# Reshaping a minibinder against a Pectobacterium ProQ/FinO protein

The target, a ProQ/FinO family protein from Pectobacterium: MADKEPARTASSAPLTTGLQRISLHQSLSRICSIWPLLWPGWKRRRFRPVVIGIAQQMHQWLKDHPDSPLTHGEIVRVMRFVTNQLGYLEQMTAGASRYDLDGQPATIVTAEEALFSQTRIEAIHKQIALRKANSKECDQREPDRAD

The starting design, a 94-residue minibinder: SEEEEEEEKEEAKEELREFIDDIDAFLDLFIKRTKNKKLKKAAKDVKKSVDEIVEEILSEEESLELLELFAGDNRYYFMRLIVKRIRKKVEEDE

Modelled complex:
């Protein structure tokens, strides 16, 4: 019975400095409130592919709405996070739809983009495997260095 | 906010290093899969040029604006440009 732990994902982003207090979740919430059709599954961390240049469209919207609590830095951080998720990259297959801010399929993923995403997926899996190998070695003697 | 900008620069530099690795892996796979000798040679030449340019960017104090060109969805845009450059180089070497 105790063999399936969803050893998931606790908090991924530490609050490191006093620079910002806004969590990635709060930034995602702000973006998905402004563009609610963009990522319907964002609360489950399901992010369908988006059109190239969508971040610039978001930045332009902020320039046109200076009273918005969303910041340019939040857009950058969210896009950095989303485009590096395995779930996002796995959807980047040739011919797959890329969605716009209104949630409409507007363009497609090209074969070269799918190949690039495949190399990114492989790099992530390699990093995970290396992390598990190193963690196994460290956990034998040094359970934790950050104390 | 100077501390916030500096932290954003460090995050952007880390993403750029990751992008370099991703581009290298992509180009290695592209080179491995293509059977066209001219295309393979062009891809190797372009890879070397990209590596040199990115190394220069990382070795200098660059603006956050420049670093963000390589972030997020822009990585796919630059991947498209790299492929286009490879194909053009084949034409130039004809």
């Amino acid at each position: 019975m105790a063999d399936k732990e969803p050893a998931r994902t606790a908090s991924s982003a530490p609050l490191t400095t006093g620079l910002q207090r806004i969590s990635l979740h709060q930034s995602l919430s702000r973006i998905c409130s402004i563009w609610p059709l963009l990522w319907p599954g964002w609360k489950r961390r399901r992010f369908r592919p988006v059109v190239i240049g969508i971040a610039q469209q978001m930045h332009q919207w902020l320039k046109d709405h200076p009273d918005s609590p969303l910041t340019h830095g939040e857009i950058v951080r969210v896009m950095r996070f989303v485009t590096n998720q395995l779930g996002y990259l796995e959807q980047m297959t040739a011919g797959a739809s890329r969605y716009d801010l209104d949630g409409q399929p507007a363009t497609i993923v090209t074969a070269e983009e799918a190949l690039f995403s495949q190399t990114r997926i492989e790099a992530i899996h390699k990093q995970i495997a290396l992390r598990k190998a190193n963690s196994k070695e460290c956990d034998q003697r040094e359970p934790d260095r950050a104390d | 906010s100077e501390e916030e900008e500096e932290e954003e620069k460090e995050e952007a530099k880390e993403e750029l290093r990751e992008f370099i690795d991703d581009i290298d892996a992509f180009l290695d796979l592209f080179i491995k899969r293509t059977k066209n000798k001219k295309l393979k040679k062009a891809a190797k030449d372009v890879k070397k040029s990209v590596d040199e340019i990115v190394e220069e960017i990382l070795s200098e104090e660059e603006s956050l604006e420049l670093l963000e060109l390589f972030a997020g969805d822009n990585r796919y845009y630059f991947m498209r440009l790299i492929v286009k450059r490879i194909r053009k180089k084949v034409e130039e070497d004809e």

The site centres on target Phe116, which the binder's first and third helices close around. Nearby, target Ile52 and Met92 offer hydrophobic surface, while Arg80, Arg98, Arg120, Glu112 and Glu113 supply charge. All structures and binding outcomes here are computed, not measured. Each variant is built on the parent, meaning the best design so far.

## 1. Aspartate 73 to glutamate

Given this swap, the model expects improved binding. In the third helix, binder Asp73 hydrogen-bonds to the backbone of target Gly53 and Ile54. The longer glutamate instead lies against target Val50, Thr83 and Tyr88, hydrogen-bonds to Tyr88 and forms a salt bridge with Arg98. The extra reach probably gives its charge a better partner. This variant becomes the parent.

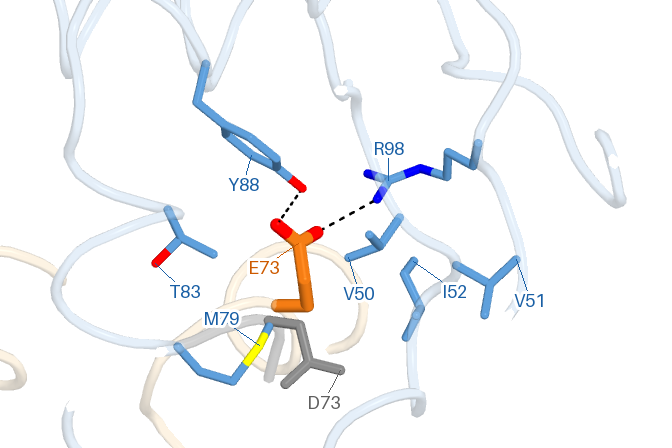
Aspartate 73 (gray) to glutamate (orange), with target residues including Tyr88 and Arg98 in blue. These views use one predicted model apiece and draw its polar contacts as dashes; the text counts only contacts that most of the models share.

## 2. Phenylalanine 19 to valine, aspartate 22 to methionine

The predicted verdict on this pair is an impaired binder. Binder Phe19 rests on target Phe116, whereas valine makes no lasting contact. Binder Met22 touches target Phe116 and Arg120 but has no charge to complement the arginine. Either swap could be responsible.

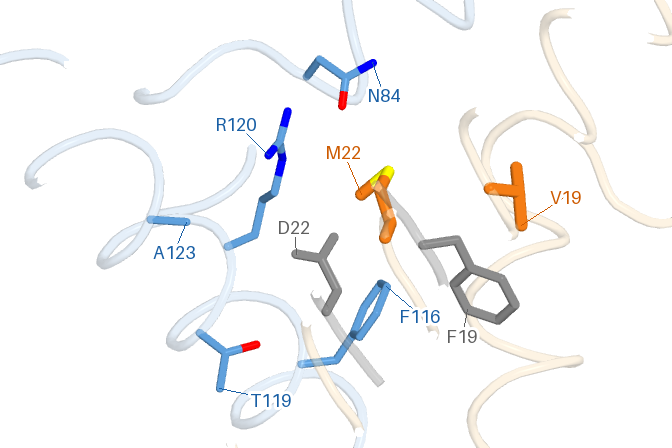
Phenylalanine 19 to valine and aspartate 22 to methionine, beside target Phe116 and Arg120.

## 3. Glutamate 4 to alanine, aspartate 22 to glycine, tyrosine 76 to lysine

This variant's affinity is estimated to be far below the parent's. It cannot be placed reliably, so only the old contacts guide us. Binder Tyr76 nestles among target Ile52, Met92, Glu113 and Phe116 and hydrogen-bonds to Ser117, a setting lysine probably fills poorly. Glycine may also loosen the binder's first helix, while its Glu4 only grazes the target.

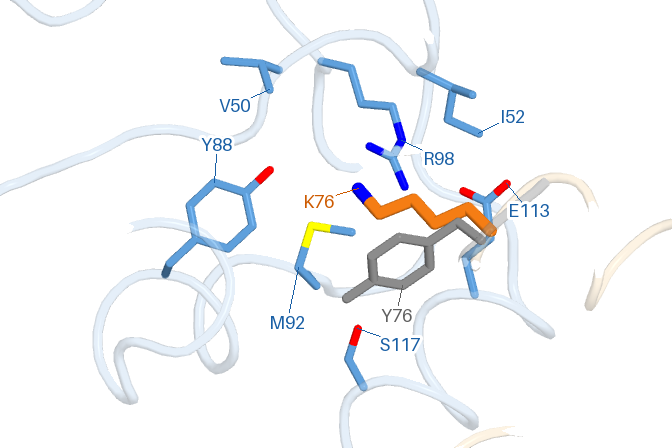
Tyrosine 76 to lysine, overlaid on the parent's pose, with target Ile52, Met92 and Ser117.

## 4. Glutamate 7 to alanine, glutamate 73 to arginine

With these swaps, the model expects greatly diminished binding. No dependable complex emerges. Binder Glu7 only brushes target Arg21, so the likelier cause is the charge reversal facing target Arg98.

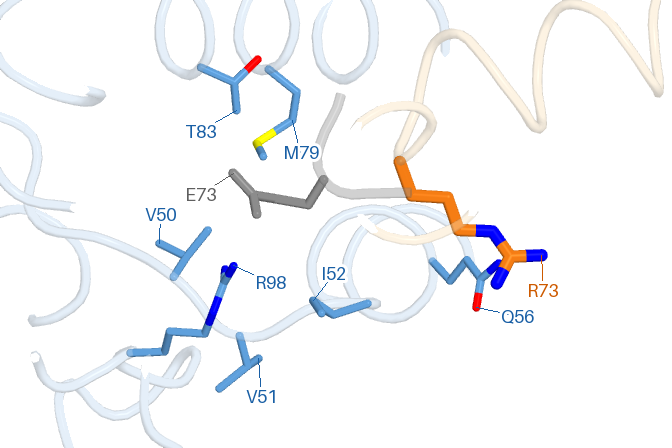
Glutamate 73 to arginine, overlaid on the parent's pose, near target Val50 and Arg98.

## 5. Glutamate 73 to isoleucine, tyrosine 76 to phenylalanine

Here the computed verdict is a severely impaired binder. Its placement is uncertain, but both swaps strip away polar groups that engage target Tyr88, Arg98 and Ser117 in the parent. Hydrophobic bulk apparently cannot stand in for them.

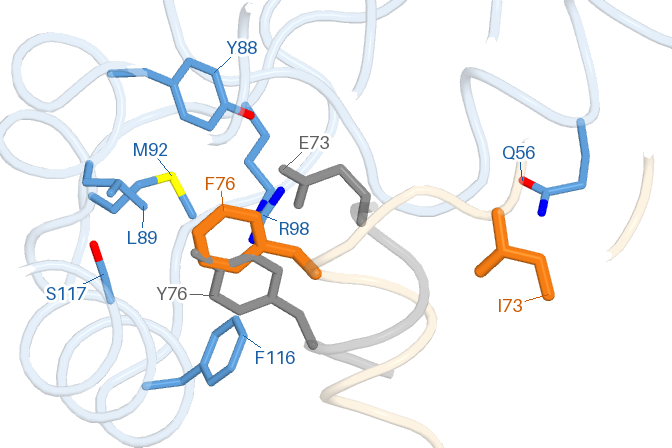
Glutamate 73 to isoleucine and tyrosine 76 to phenylalanine, with target Tyr88, Arg98 and Ser117.

## 6. Glutamate 73 to methionine, arginine 80 to lysine

Estimated affinity falls far below the parent's, with no trustworthy docking. Methionine has length but cannot form the salt bridge to target Arg98. Binder Arg80 leans on target Ile52 and pairs with Glu113, and lysine may reproduce that imperfectly.

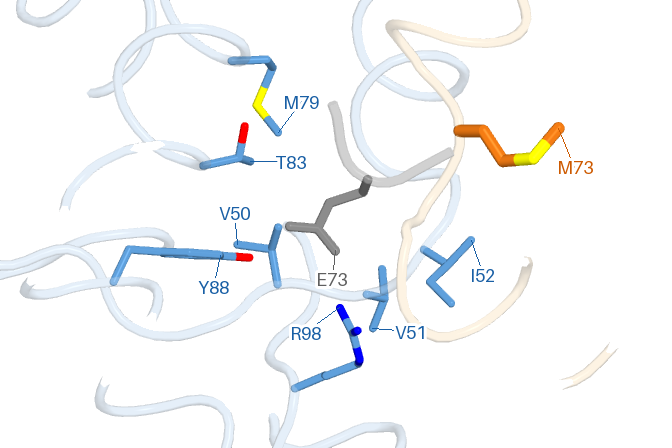
Glutamate 73 to methionine, overlaid on the parent's pose, near target Tyr88 and Arg98.

## 7. Glutamate 4 to glutamine, aspartate 22 to proline

Given this pair, the model expects much weaker binding and finds no settled arrangement. Proline lacks the backbone hydrogen a helix needs, so it probably distorts the binder's first helix just where it meets target Phe116. The peripheral glutamine is a less likely culprit.

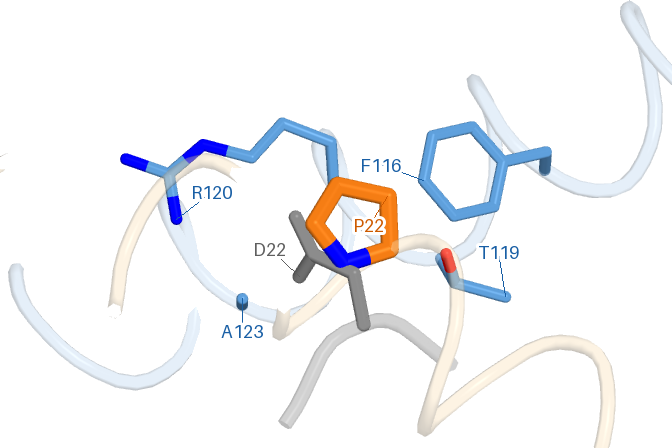
Aspartate 22 to proline, overlaid on the parent's pose, beside target Phe116 and Arg120.

## 8. Phenylalanine 19 to isoleucine, tyrosine 76 to lysine

The prediction for this variant is a badly impaired binder. There is no reliable complex to inspect, but removing both rings plausibly dismantles much of the packing around target Phe116.

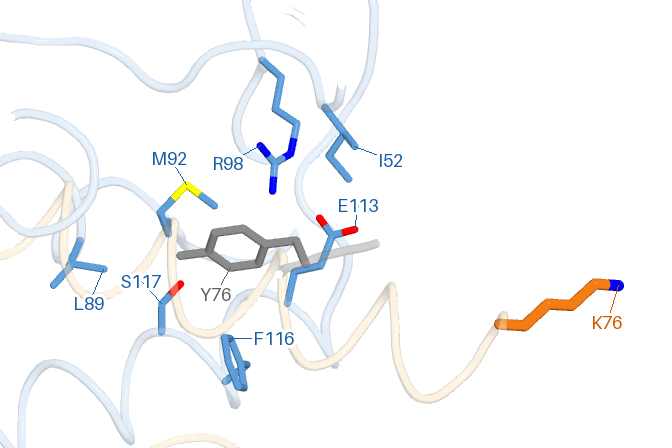
Tyrosine 76 to lysine, overlaid on the parent's pose, with target Met92, Glu113 and Phe116.

## 9. Glycine 72 to alanine, tyrosine 76 to phenylalanine

This variant's affinity is estimated to be lower than the parent's. In the binder's loop, Ala72 gains a backbone hydrogen bond to target Thr83. Binder Phe76 preserves the ring's packing but loses the hydrogen bond to target Ser117. That suggests the hydroxyl matters, although replacing a flexible glycine may carry its own cost.

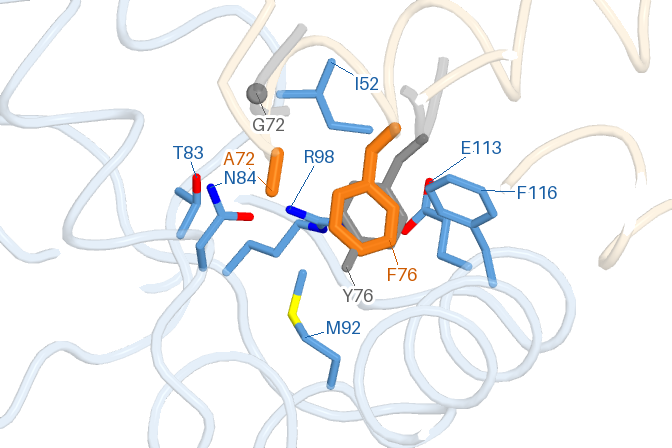
Glycine 72 to alanine and tyrosine 76 to phenylalanine, with target Thr83, Met92 and Phe116.

## 10. Glutamate 14 to lysine, methionine 79 to leucine

With these swaps, the model expects greatly improved binding. Binder position 14 has no persistent target contact either way, and Leu79 meets the same target residues as methionine: Glu112, Glu113 and Phe116. Elsewhere, binder Glu8 gains a salt bridge to target Arg77, binder Glu73 reaches target Ile52, and binder Arg80 hydrogen-bonds to the backbone of target Ile108. The less flexible leucine may seat the helix better, but the lysine could contribute indirectly. Both swaps carry forward.

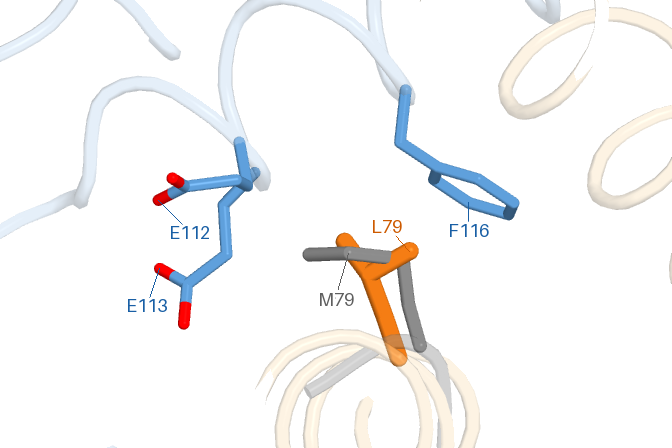
Methionine 79 to leucine, against target Glu112, Glu113 and Phe116.

## 11. Valine 50 to alanine, glutamate 73 to aspartate

The modelled verdict is an impaired binder. Binder Asp73 keeps the salt bridge to target Arg98 but loses target Val50, Ile52 and the Tyr88 hydrogen bond, suggesting that length matters alongside charge. Binder position 50, in the second helix, is outside the interface but could affect the fold.

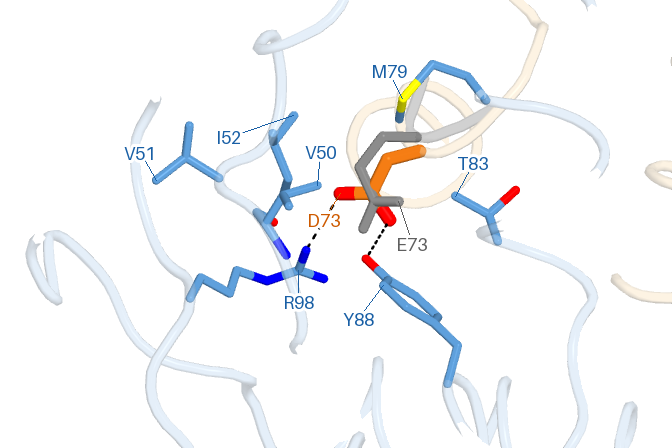
Glutamate 73 to aspartate, with target Met79, Tyr88 and Arg98.

## 12. Glutamate 15 to tyrosine, alanine 25 to glycine, glutamate 73 to lysine

Affinity is estimated to be far lower than the parent's, and the binding geometry is unresolved. The swaps remove the acids paired with target Arg80 and Arg98, along with a methyl group against target Thr119. Repulsion between the lysine and target Arg98 may compound those losses.

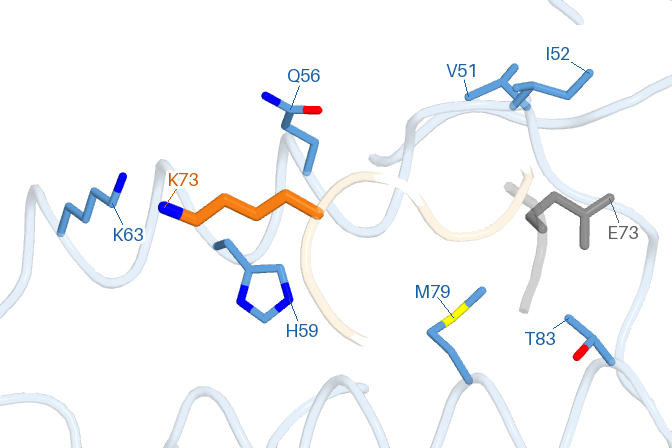
Glutamate 73 to lysine, overlaid on the parent's pose, with target Ile52, Gln56 and Met79.

## 13. Glutamate 11 to glutamine, leucine 67 to valine

Given this pair, the model expects improved binding. Binder Gln11 settles against target Arg80, which the glutamate only skims, while binder loop position 67 stays clear of the target. Hydrogen bonds to target Thr83 and Ile108 disappear, so the contacts do not fully explain the gain. Both swaps join the parent.

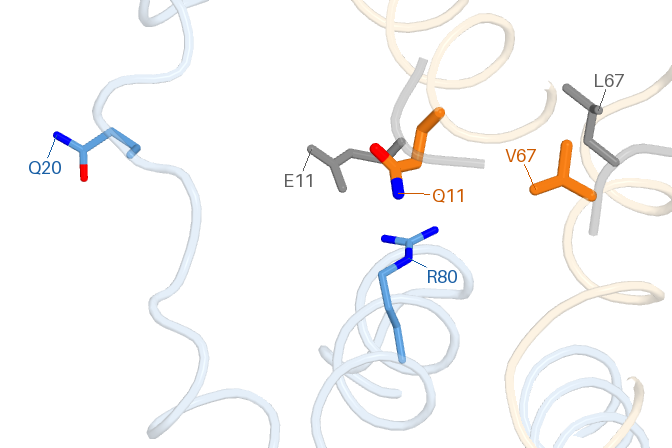
Glutamate 11 to glutamine and leucine 67 to valine, with target Gln20 and Arg80.

## 14. Tyrosine 76 to glutamate, valine 83 to tyrosine

The computed verdict is a greatly impaired binder, with no credible placement. Glutamate replaces a well-packed ring with negative charge near target Glu113. The new tyrosine may also crowd target Glu112.

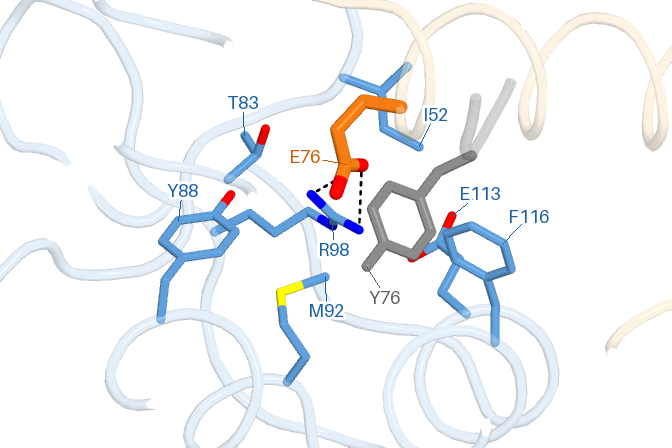
Tyrosine 76 to glutamate, with target Ile52, Glu113 and Phe116.

## 15. Glutamate 15 to aspartate, serine 49 to asparagine, alanine 71 to valine

This variant's affinity is estimated to be higher than the parent's. Unlike alanine, binder Val71 reaches from its loop to target Val76, Met79 and Arg80. Binder Asp15 retains the salt bridge to target Arg80, and binder position 49 remains off the interface. The added hydrophobic packing is the likeliest explanation, though it is not tested alone. All three swaps carry forward.

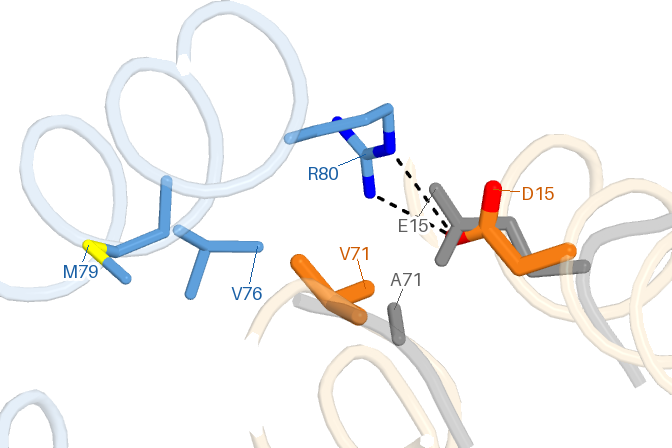
Alanine 71 to valine and glutamate 15 to aspartate, with target Val76, Met79 and Arg80.

## 16. Glutamate 18 to glutamine, leucine 29 to lysine, glutamate 68 to aspartate

With these swaps, the model expects essentially unaltered binding. Binder Gln18 gives up a salt bridge to target Arg120, while binder Lys29 gains one to target Glu122. Binder Asp68 keeps the hydrogen bond to target His59. Gains and losses may cancel, and the parent stays.

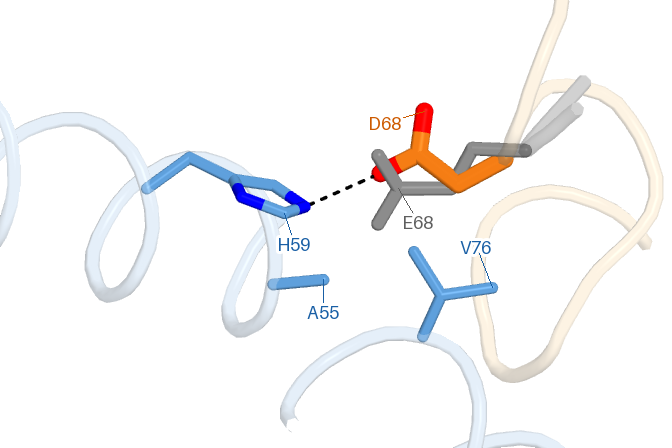
Glutamate 68 to aspartate, near target Ala55, His59 and Val76.

## 17. Glutamate 18 to glutamine, isoleucine 23 to leucine

The predicted verdict is a roughly equivalent binder. Binder Gln18 again forgoes the salt bridge to target Arg120, and binder Leu23 makes only glancing contact with target Phe116. Neither original contact appears decisive, and the parent is retained.

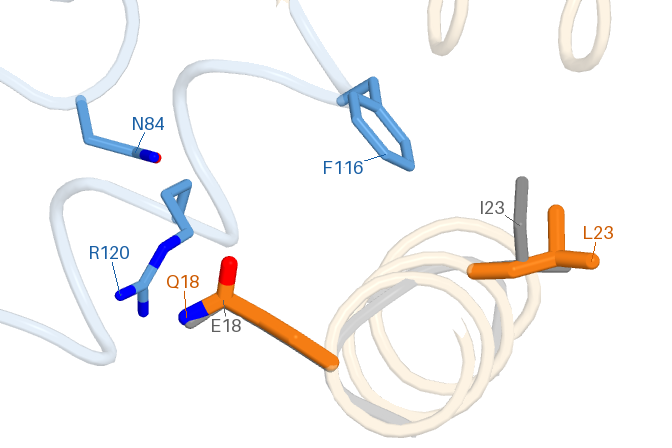
Glutamate 18 to glutamine and isoleucine 23 to leucine, with target Phe116 and Arg120.

## What this target wants

The best design, from variant 15: SEEEEEEEKEQAKKDLREFIDDIDAFLDLFIKRTKNKKLKKAAKDVKKNVDEIVEEILSEEESLELVELFVGENRYYFLRLIVKRIRKKVEEDE

It combines the swaps of variants 1, 10, 13 and 15 and is predicted to bind far better than the start, with a confidently modelled interface.

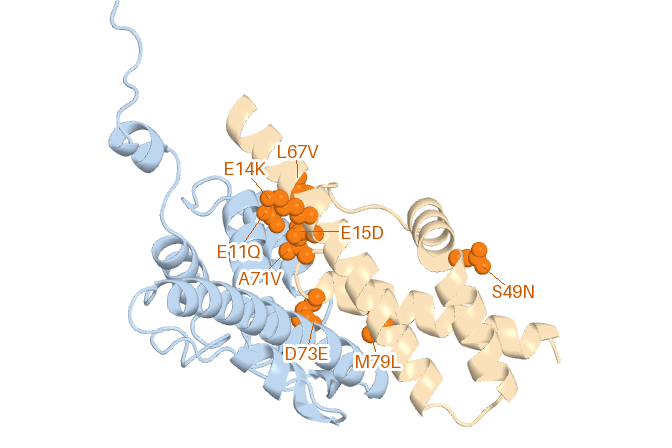
The whole final complex, with the target pale blue, the binder pale orange and side chains changed from the start as orange spheres.

The predictions favor glutamate at binder position 73, long enough to engage both target Tyr88 and Arg98; this is the only swap tested alone. They also favor tyrosine at 76, with its ring enclosed and its hydroxyl on target Ser117. Binder Phe19, Phe26 and Leu79 give target Phe116 hydrophobic company, and a small branched side chain at binder position 71 covers target Val76 and Met79. Around this core, binder acids at 15 and 22 meet target arginines, binder arginines at 80 and 87 meet target glutamates, and binder Arg75 hydrogen-bonds to target Thr83 and Asn84.

Binder positions 18, 23, 29 and 68 appear to tolerate the swaps tried. The combined variants argue against basic or hydrophobic residues at 73, losing the ring or hydroxyl at 76, shrinking Phe19, and putting glycine or proline into the first helix.